# Fitting a helical minibinder to Rpo4

A surface rich in leucine, valine and methionine poses a problem of shape: its side chains offer little hydrogen bonding, so a partner must cover them closely while accommodating the polar groups around them. This site lay on Rpo4, a subunit of DNA-directed RNA polymerase from a Desulfurococcaceae archaeon.

Target sequence: MSLPLKVKVEKVKLLSNAEALKILKEHSEREREKTGAVSLLVQRVLEYLYKFNKVQVEKAEEFAEKLVAIGLRGESIVMIMNMCPRSVDELLTLLVYEERVPEKEQLERMLGIVSEYCVESRE

The binder was a three-helix protein of 84 residues.

Starting sequence: DDDDDDEEIRELLEEIRELVEELRERLLELSPDGDNEVILSVVQMIILMAEARMKNVKKRPSDYGKRAIKAILRVAKSVLEILA

Modelled complex:
Amino acid sequence: MSLPLKVKVEKVKLLSNAEALKILKEHSEREREKTGAVSLLVQRVLEYLYKFNKVQVEKAEEFAEKLVAIGLRGESIVMIMNMCPRSVDELLTLLVYEERVPEKEQLERMLGIVSEYCVESRE
Amino acid sequence: DDDDDDEEIRELLEEIRELVEELRERLLELSPDGDNEVILSVVQMIILMAEARMKNVKKRPSDYGKRAIKAILRVAKSVLEILA
């Protein structure tokens, strides 16, 4: 079986791009100080994270907490934080694992939260 | 047009699934440190987003989502080539 989503999410700690960026950046700095170099693997992932992360790293926890308060699953929260949807249609594509689709007013509230924490999209 | 895009995403998703399984095994063998778990989380989130878009076939995927998936696949392949 290739990818049971629920099992994979629970077995791998689910991190937004902003949280992953913080962790890997700090590790790469320690690794450079310790060994003088950073592995190419870490460098490639950092390049991806710098390019695609749209959330100020220091605000990622606050952003996630506001989405938790709406009642979203962890999968949905991370997908929203990573994609930074700018329309209801984009947001709805990320809610496929929710048992109930939020009401229009909640969807608009979620977009307001996104616009507060997400910087301008690169793509 | 949308059918071609959906088939492309499906092919990318299958390719990513194979890469994620291989990457997991390689990363656990090469480094027991927590960095590999973070990298796996990034790649796993790519798959989750792609699958979410495929499950919602009646909703048009955004151009950002498709481009992000393709860019992520290039990174995952590059990572596997480095680990080989």

All structures were predicted, and every effect came from comparing how the modelled interfaces were rated, with nothing measured. Each mutant was made from, and judged against, the best design so far, called the working design.

## Helix 2 and its flanks

The first mutant combined L27M, at a helix 1 position with no steady target contact, and I82L, where helix 3 met target Leu40 and Arg44. Computed binding stayed about level, and neither edit was kept. Binder Leu82 held both neighbours and added target Leu41 in a shifted pose, suggesting that the two isomers served similarly.

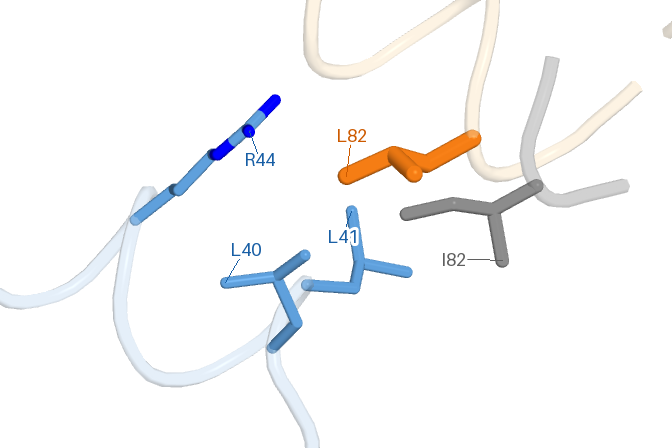
I82L beside target Leu40, Leu41 and Arg44, with the old binder laid onto the new pose; old side chains are gray, new ones orange and target residues blue. In every panel, a dashed line is a polar contact in that particular model; the text follows the consensus of the predictions, so the two can differ.

A52M enlarged a helix 2 alanine resting on target Met79, while Y64F removed the hydroxyl from a helix 3 tyrosine beside target Glu123. This was a poorer predicted binder. It could not be placed reliably on the target; methionine may have needed more room than was available, but the lost hydroxyl could also have mattered.

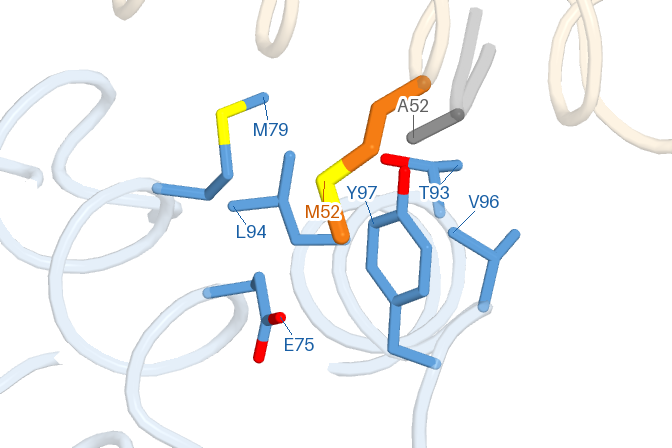
A52M among target Met79, Leu94, Val96 and Tyr97.

V38P and S41D both altered helix 2. Binder Val38 nestled among target Leu15, Ala20, Ile23 and Leu24, and binder Ser41 hydrogen-bonded to the target backbone at Lys13 and Leu15. Computed binding went down, and no dependable arrangement emerged. Proline lacks the amide hydrogen a helix uses, and aspartate is costly to bury, so either was a plausible cause.

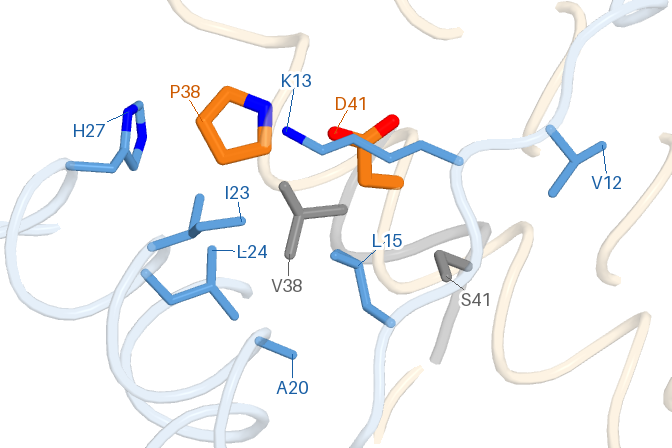
V38P and S41D near target Lys13, Leu15, Ala20 and Ile23.

K59E reversed the charge of a helix 2 lysine that had no regular partner on the target. It made little difference to computed binding and was dropped. The pose shifted, but the glutamate also found no partner, probably remaining in solvent.

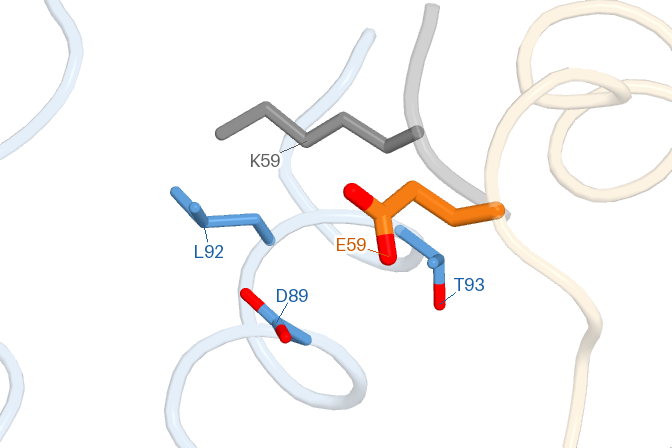
K59E with target Asp89, Leu92 and Thr93.

Next came E21F, at a helix 1 position off the interface, and S41Y, replacing the serine bonded to the target backbone. The mutant was about as good a predicted binder as the working design, which stayed in place. Binder Tyr41 lay against target Val12 and Leu15 without the hydrogen bonds, so nonpolar contact may have compensated for their loss.

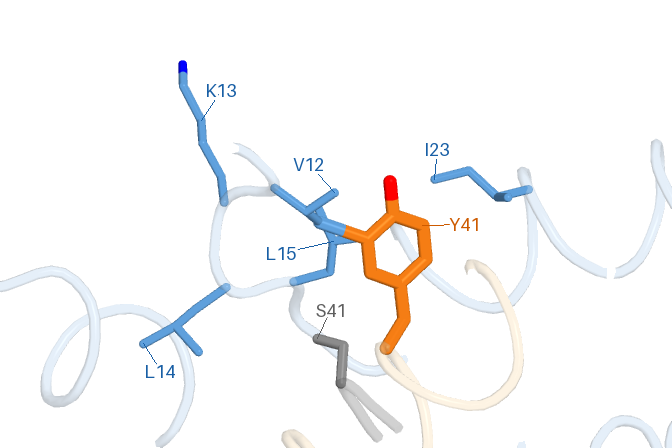
S41Y beside target Val12, Lys13 and Leu15.

R24M replaced a helix 1 arginine with no lasting target contact. Its companion, D35N, neutralized a helix 2 aspartate that touched target Leu24, hydrogen-bonded to His27 and lay near the like-charged Glu31. Computed binding fell. The placement became uncertain, leaving no contacts to explain why removing a possible repulsion had not helped.

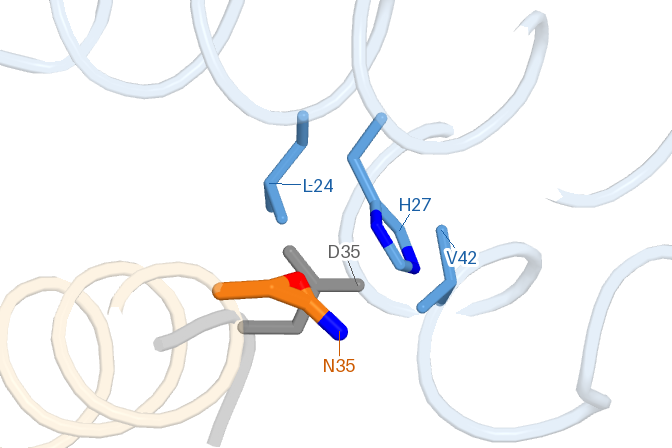
D35N near target Leu24, His27 and Val42.

On helix 2, I47F changed an isoleucine that did not consistently reach the target, and R53T shortened an arginine hydrogen-bonded to target Thr93. Computed binding was essentially unchanged, and the pair was set aside. Neither new side chain engaged the target, but binder Asn56 gained a bond to the backbone of target Thr93, perhaps replacing the lost one.

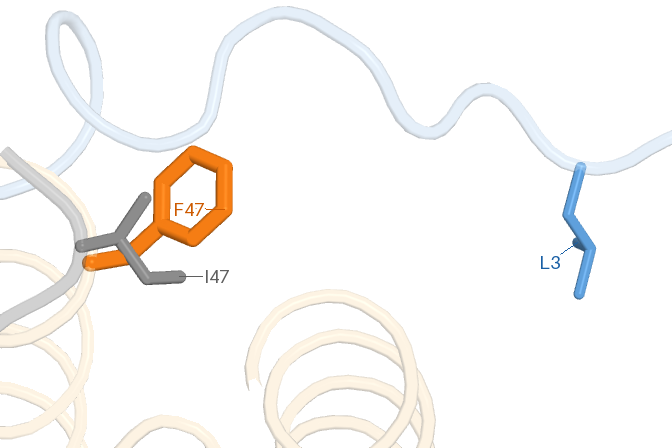
I47F with target Leu3.

R24E reversed the charge of the noncontacting helix 1 arginine, and I39F put a ring where helix 2 met target Leu41 and Val45. The result was a poorer predicted binder with no trustworthy placement. Phenylalanine may have crowded this aliphatic patch, or the charge reversal may have unsettled the binder itself.

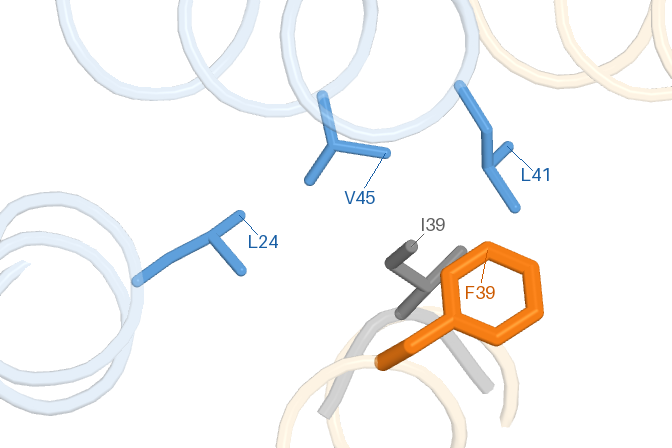
I39F facing target Leu24, Leu41 and Val45.

## Helix 3 and the start of helix 2

A68Q and V75E made helix 3 more polar, at an alanine that grazed target Phe52 and a valine that leaned on target Tyr48. Computed binding went up, and this mutant became the working design. In a shifted pose, binder Gln68 reached target Met83, while binder Glu75 hydrogen-bonded to target Tyr48 and lay against both aromatic rings. Long side chains with polar tips probably suited this surface, though neither edit was tested alone.

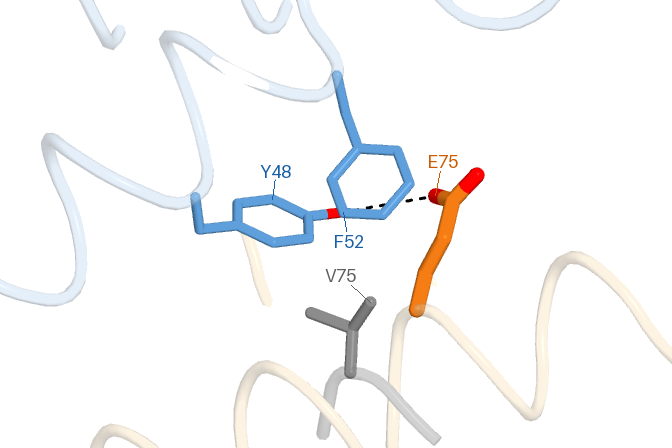
V75E beside target Tyr48 and Phe52, with the old binder laid onto the new pose.

R24L again changed the binder arginine outside the interface, while V38L lengthened the valine seated against target Leu15, Ala20 and Ile23. Computed binding dropped sharply, and the complex could not be modelled with confidence. A snug site for valine would fit both the leucine and proline results. However, every mutant lacking binder Arg24 also fared worse, so the cause remained ambiguous.

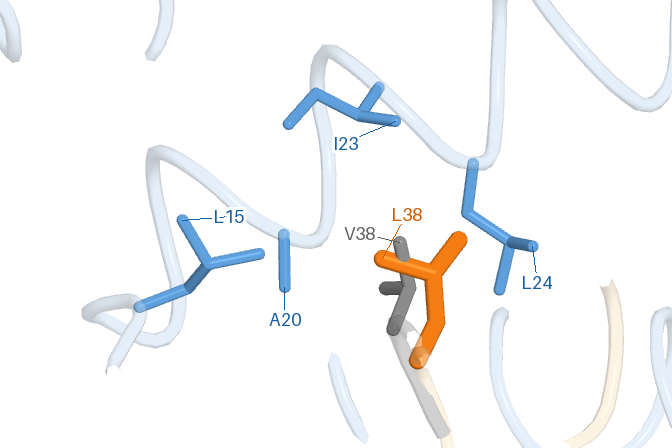
V38L among target Leu15, Ala20, Ile23 and Leu24.

D35S replaced the aspartate that now touched target His27 and Val42, still close to Glu31. With it, I82E put a charge where isoleucine met target Arg44, Val45 and Tyr48. This was a far better predicted binder, and both edits were carried forward. Binder Glu82 formed a salt bridge with target Arg44, and binder Ser35 rested on target His27, although binder Glu75 lost its hydrogen bond. The new charge pair and reduced repulsion may both have helped, but the earlier D35N mutant cautioned against crediting charge removal alone.

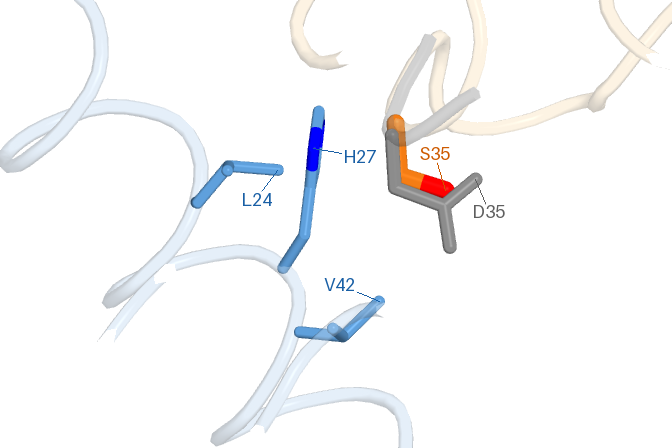
D35S near target Leu24, His27 and Val42.

## The surface around target Met79 and Met83

M45F and L48F introduced rings midway along helix 2, where methionine touched target Val78 and leucine touched target Glu75 and Tyr97. Computed binding went down steeply. Yet binder Phe45 added target Met79 and Asn82 as neighbours, and binder Phe48 added target Leu14 and Met79. The contacts did not explain the loss; rigid rings may have kept the helix from seating well.

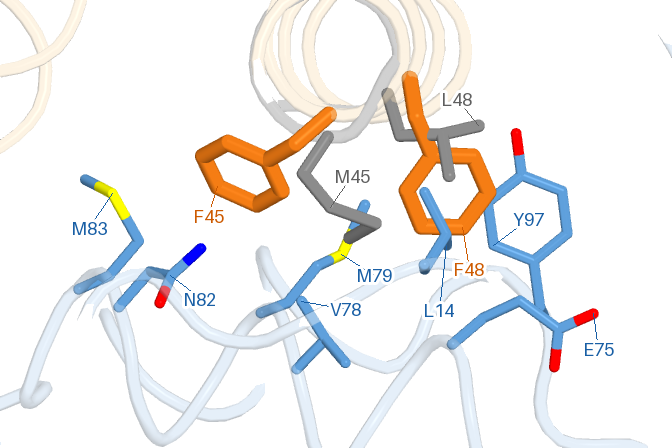
M45F and L48F against target Leu14, Val78, Met79 and Tyr97.

Y64W and I72W enlarged two helix 3 residues. By now, binder Tyr64 hydrogen-bonded to the backbone of target Met83 and touched Pro85 and Glu90, while binder Ile72 met target Tyr48 and Phe52. A much poorer predicted binder resulted. Binder Trp64 retained only target Glu90, and binder Trp72 had no steady partner, suggesting that the bulky indoles could not occupy the old sites.

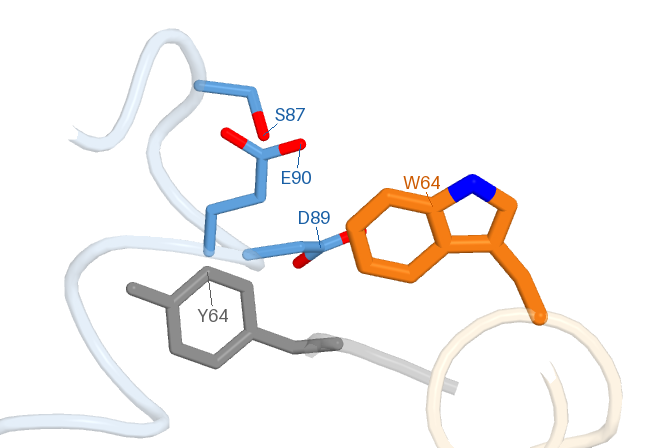
Y64W near target Ser87, Asp89 and Glu90, with the old binder laid onto the new pose.

D33S altered a loop aspartate whose backbone bonded to target His27, and Y64L replaced the tyrosine bonded to target Met83. Computed binding declined. Binder Ser33 lost touch with the target, and binder Leu64 met target Thr93 instead. Every replacement of this tyrosine had accompanied a loss, hinting that its shape and hydroxyl mattered, though each came with a second edit.

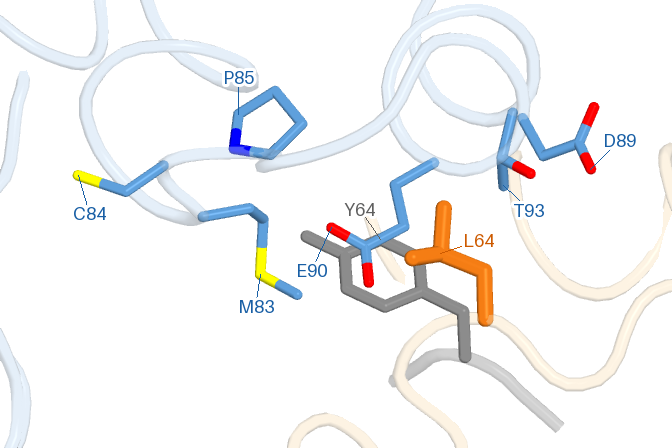
Y64L with target Met83, Pro85, Glu90 and Thr93.

L27V shortened a helix 1 leucine that brushed target Leu41, and G65L added a side chain where glycine just reached target Met83. Together they made a far poorer predicted binder. Binder Val27 made no steady contact, and binder Leu65 only skimmed target Glu90 and Thr93. The adjacent binder Tyr64 lost its hold on target Met83, so the added bulk may have displaced it.

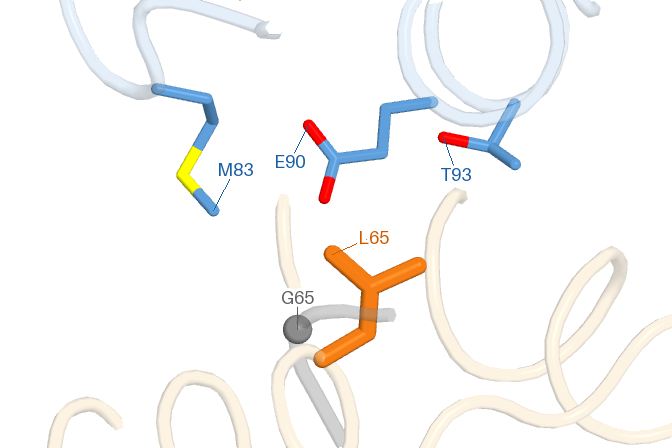
G65L near target Met83, Glu90 and Thr93.

M45T, made alone, put a short, branched side chain in place of the methionine touching target Val78. Computed binding rose, and the edit joined the working design. Threonine kept that contact while the pose shifted, bringing binder Leu13 and Leu27 against target Leu3 and Leu41, respectively. A smaller residue probably let the binder settle differently and engage helix 1, consistent with the loss seen in the phenylalanine mutant.

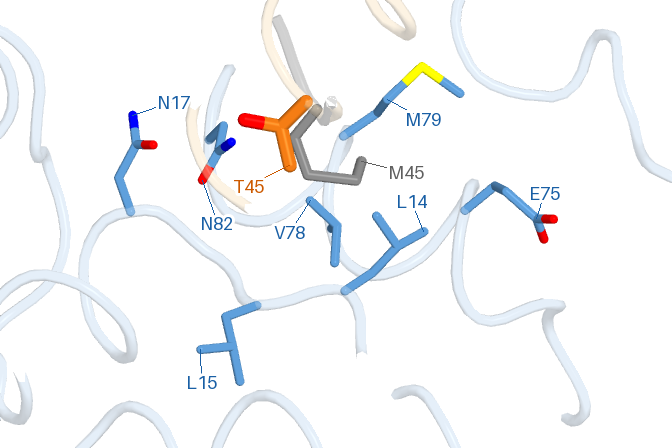
M45T among target Leu14, Leu15, Val78 and Asn82.

## The polar rim and the face of helix 2

N56A removed an amide bonded to the backbone of target Thr93, and E82A removed a glutamate that now only grazed target Arg44. Computed binding went down. Binder Ala56 scarcely reached target Thr93 and Val96, binder Ala82 sat against target Arg44 and Val45, and helix 1 lost its new leucine contacts. Losing the hydrogen bond, a residual charge attraction or both could have been responsible.

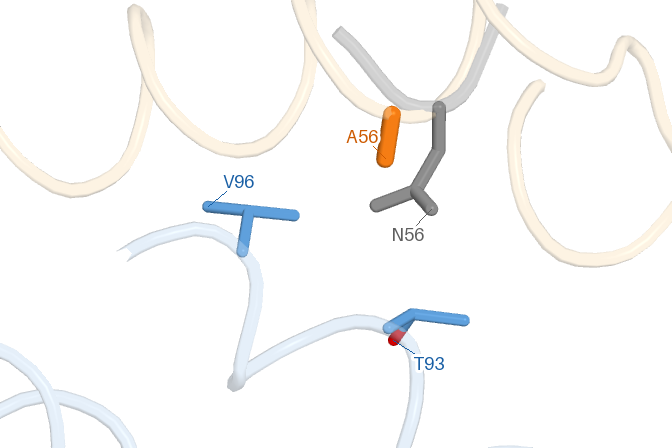
N56A beside target Thr93 and Val96.

I39W replaced the isoleucine lying among target Leu24, Leu41 and Val45, and L48W the leucine against target Glu75, Met79 and Tyr97. The mutant was a much poorer predicted binder. Binder Trp39 lost target Leu24, binder Trp48 traded target Tyr97 for Leu14, and helix 1 again lost contacts. As with phenylalanine at these positions, excess bulk was the likely difficulty.

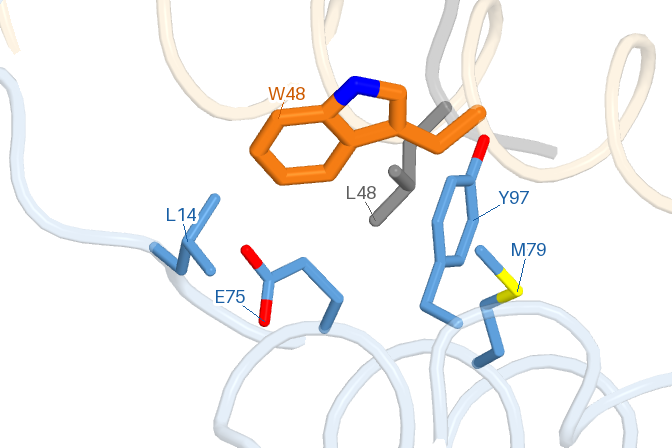
L48W among target Leu14, Glu75, Met79 and Tyr97.

## The whole interface

The best design carried D35S, M45T, A68Q, V75E and I82E. It was a far better predicted binder than the start, with a confidently modelled interface.

Final sequence: DDDDDDEEIRELLEEIRELVEELRERLLELSPDGSNEVILSVVQTIILMAEARMKNVKKRPSDYGKRQIKAILREAKSVLEELA

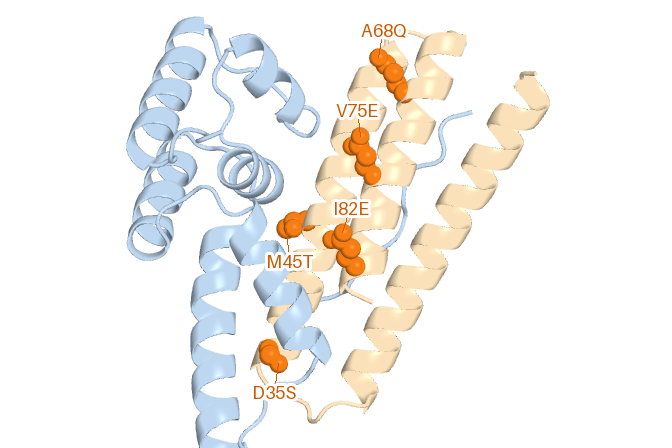
The final complex, with the target pale blue, the binder pale orange and side chains that differ from the start as orange spheres.

The predictions favored a binder whose helix 2 carried the interface with modestly sized side chains. Binder Val38, Ile39 and Val42 covered the nonpolar patch around target Leu15, Leu24 and Val45. A small threonine at binder position 45 met target Val78, while binder Leu48, Met49 and Ala52 surrounded target Met79. Aliphatic residues on the other helices, including binder Leu27, Val79 and Leu83, flanked this face.

At the rim, the predictions favored polar binder residues: serine at 35, a hydrogen-bonding asparagine at 56, tyrosine at 64, glutamine at 68, and glutamates at 75 and 82. These preferences were less certain, since all came from paired edits and the last four positions lacked steady contacts in the final model.

The main thing to avoid, by the same predictions, was added bulk at binder positions 38, 39, 45, 48, 52, 65 and 72. Mutants that put proline in helix 2 or replaced binder Arg24 were also disfavored. On this surface, computed binding appeared to depend more on how well the helices seated than on how many neighbours a side chain could reach.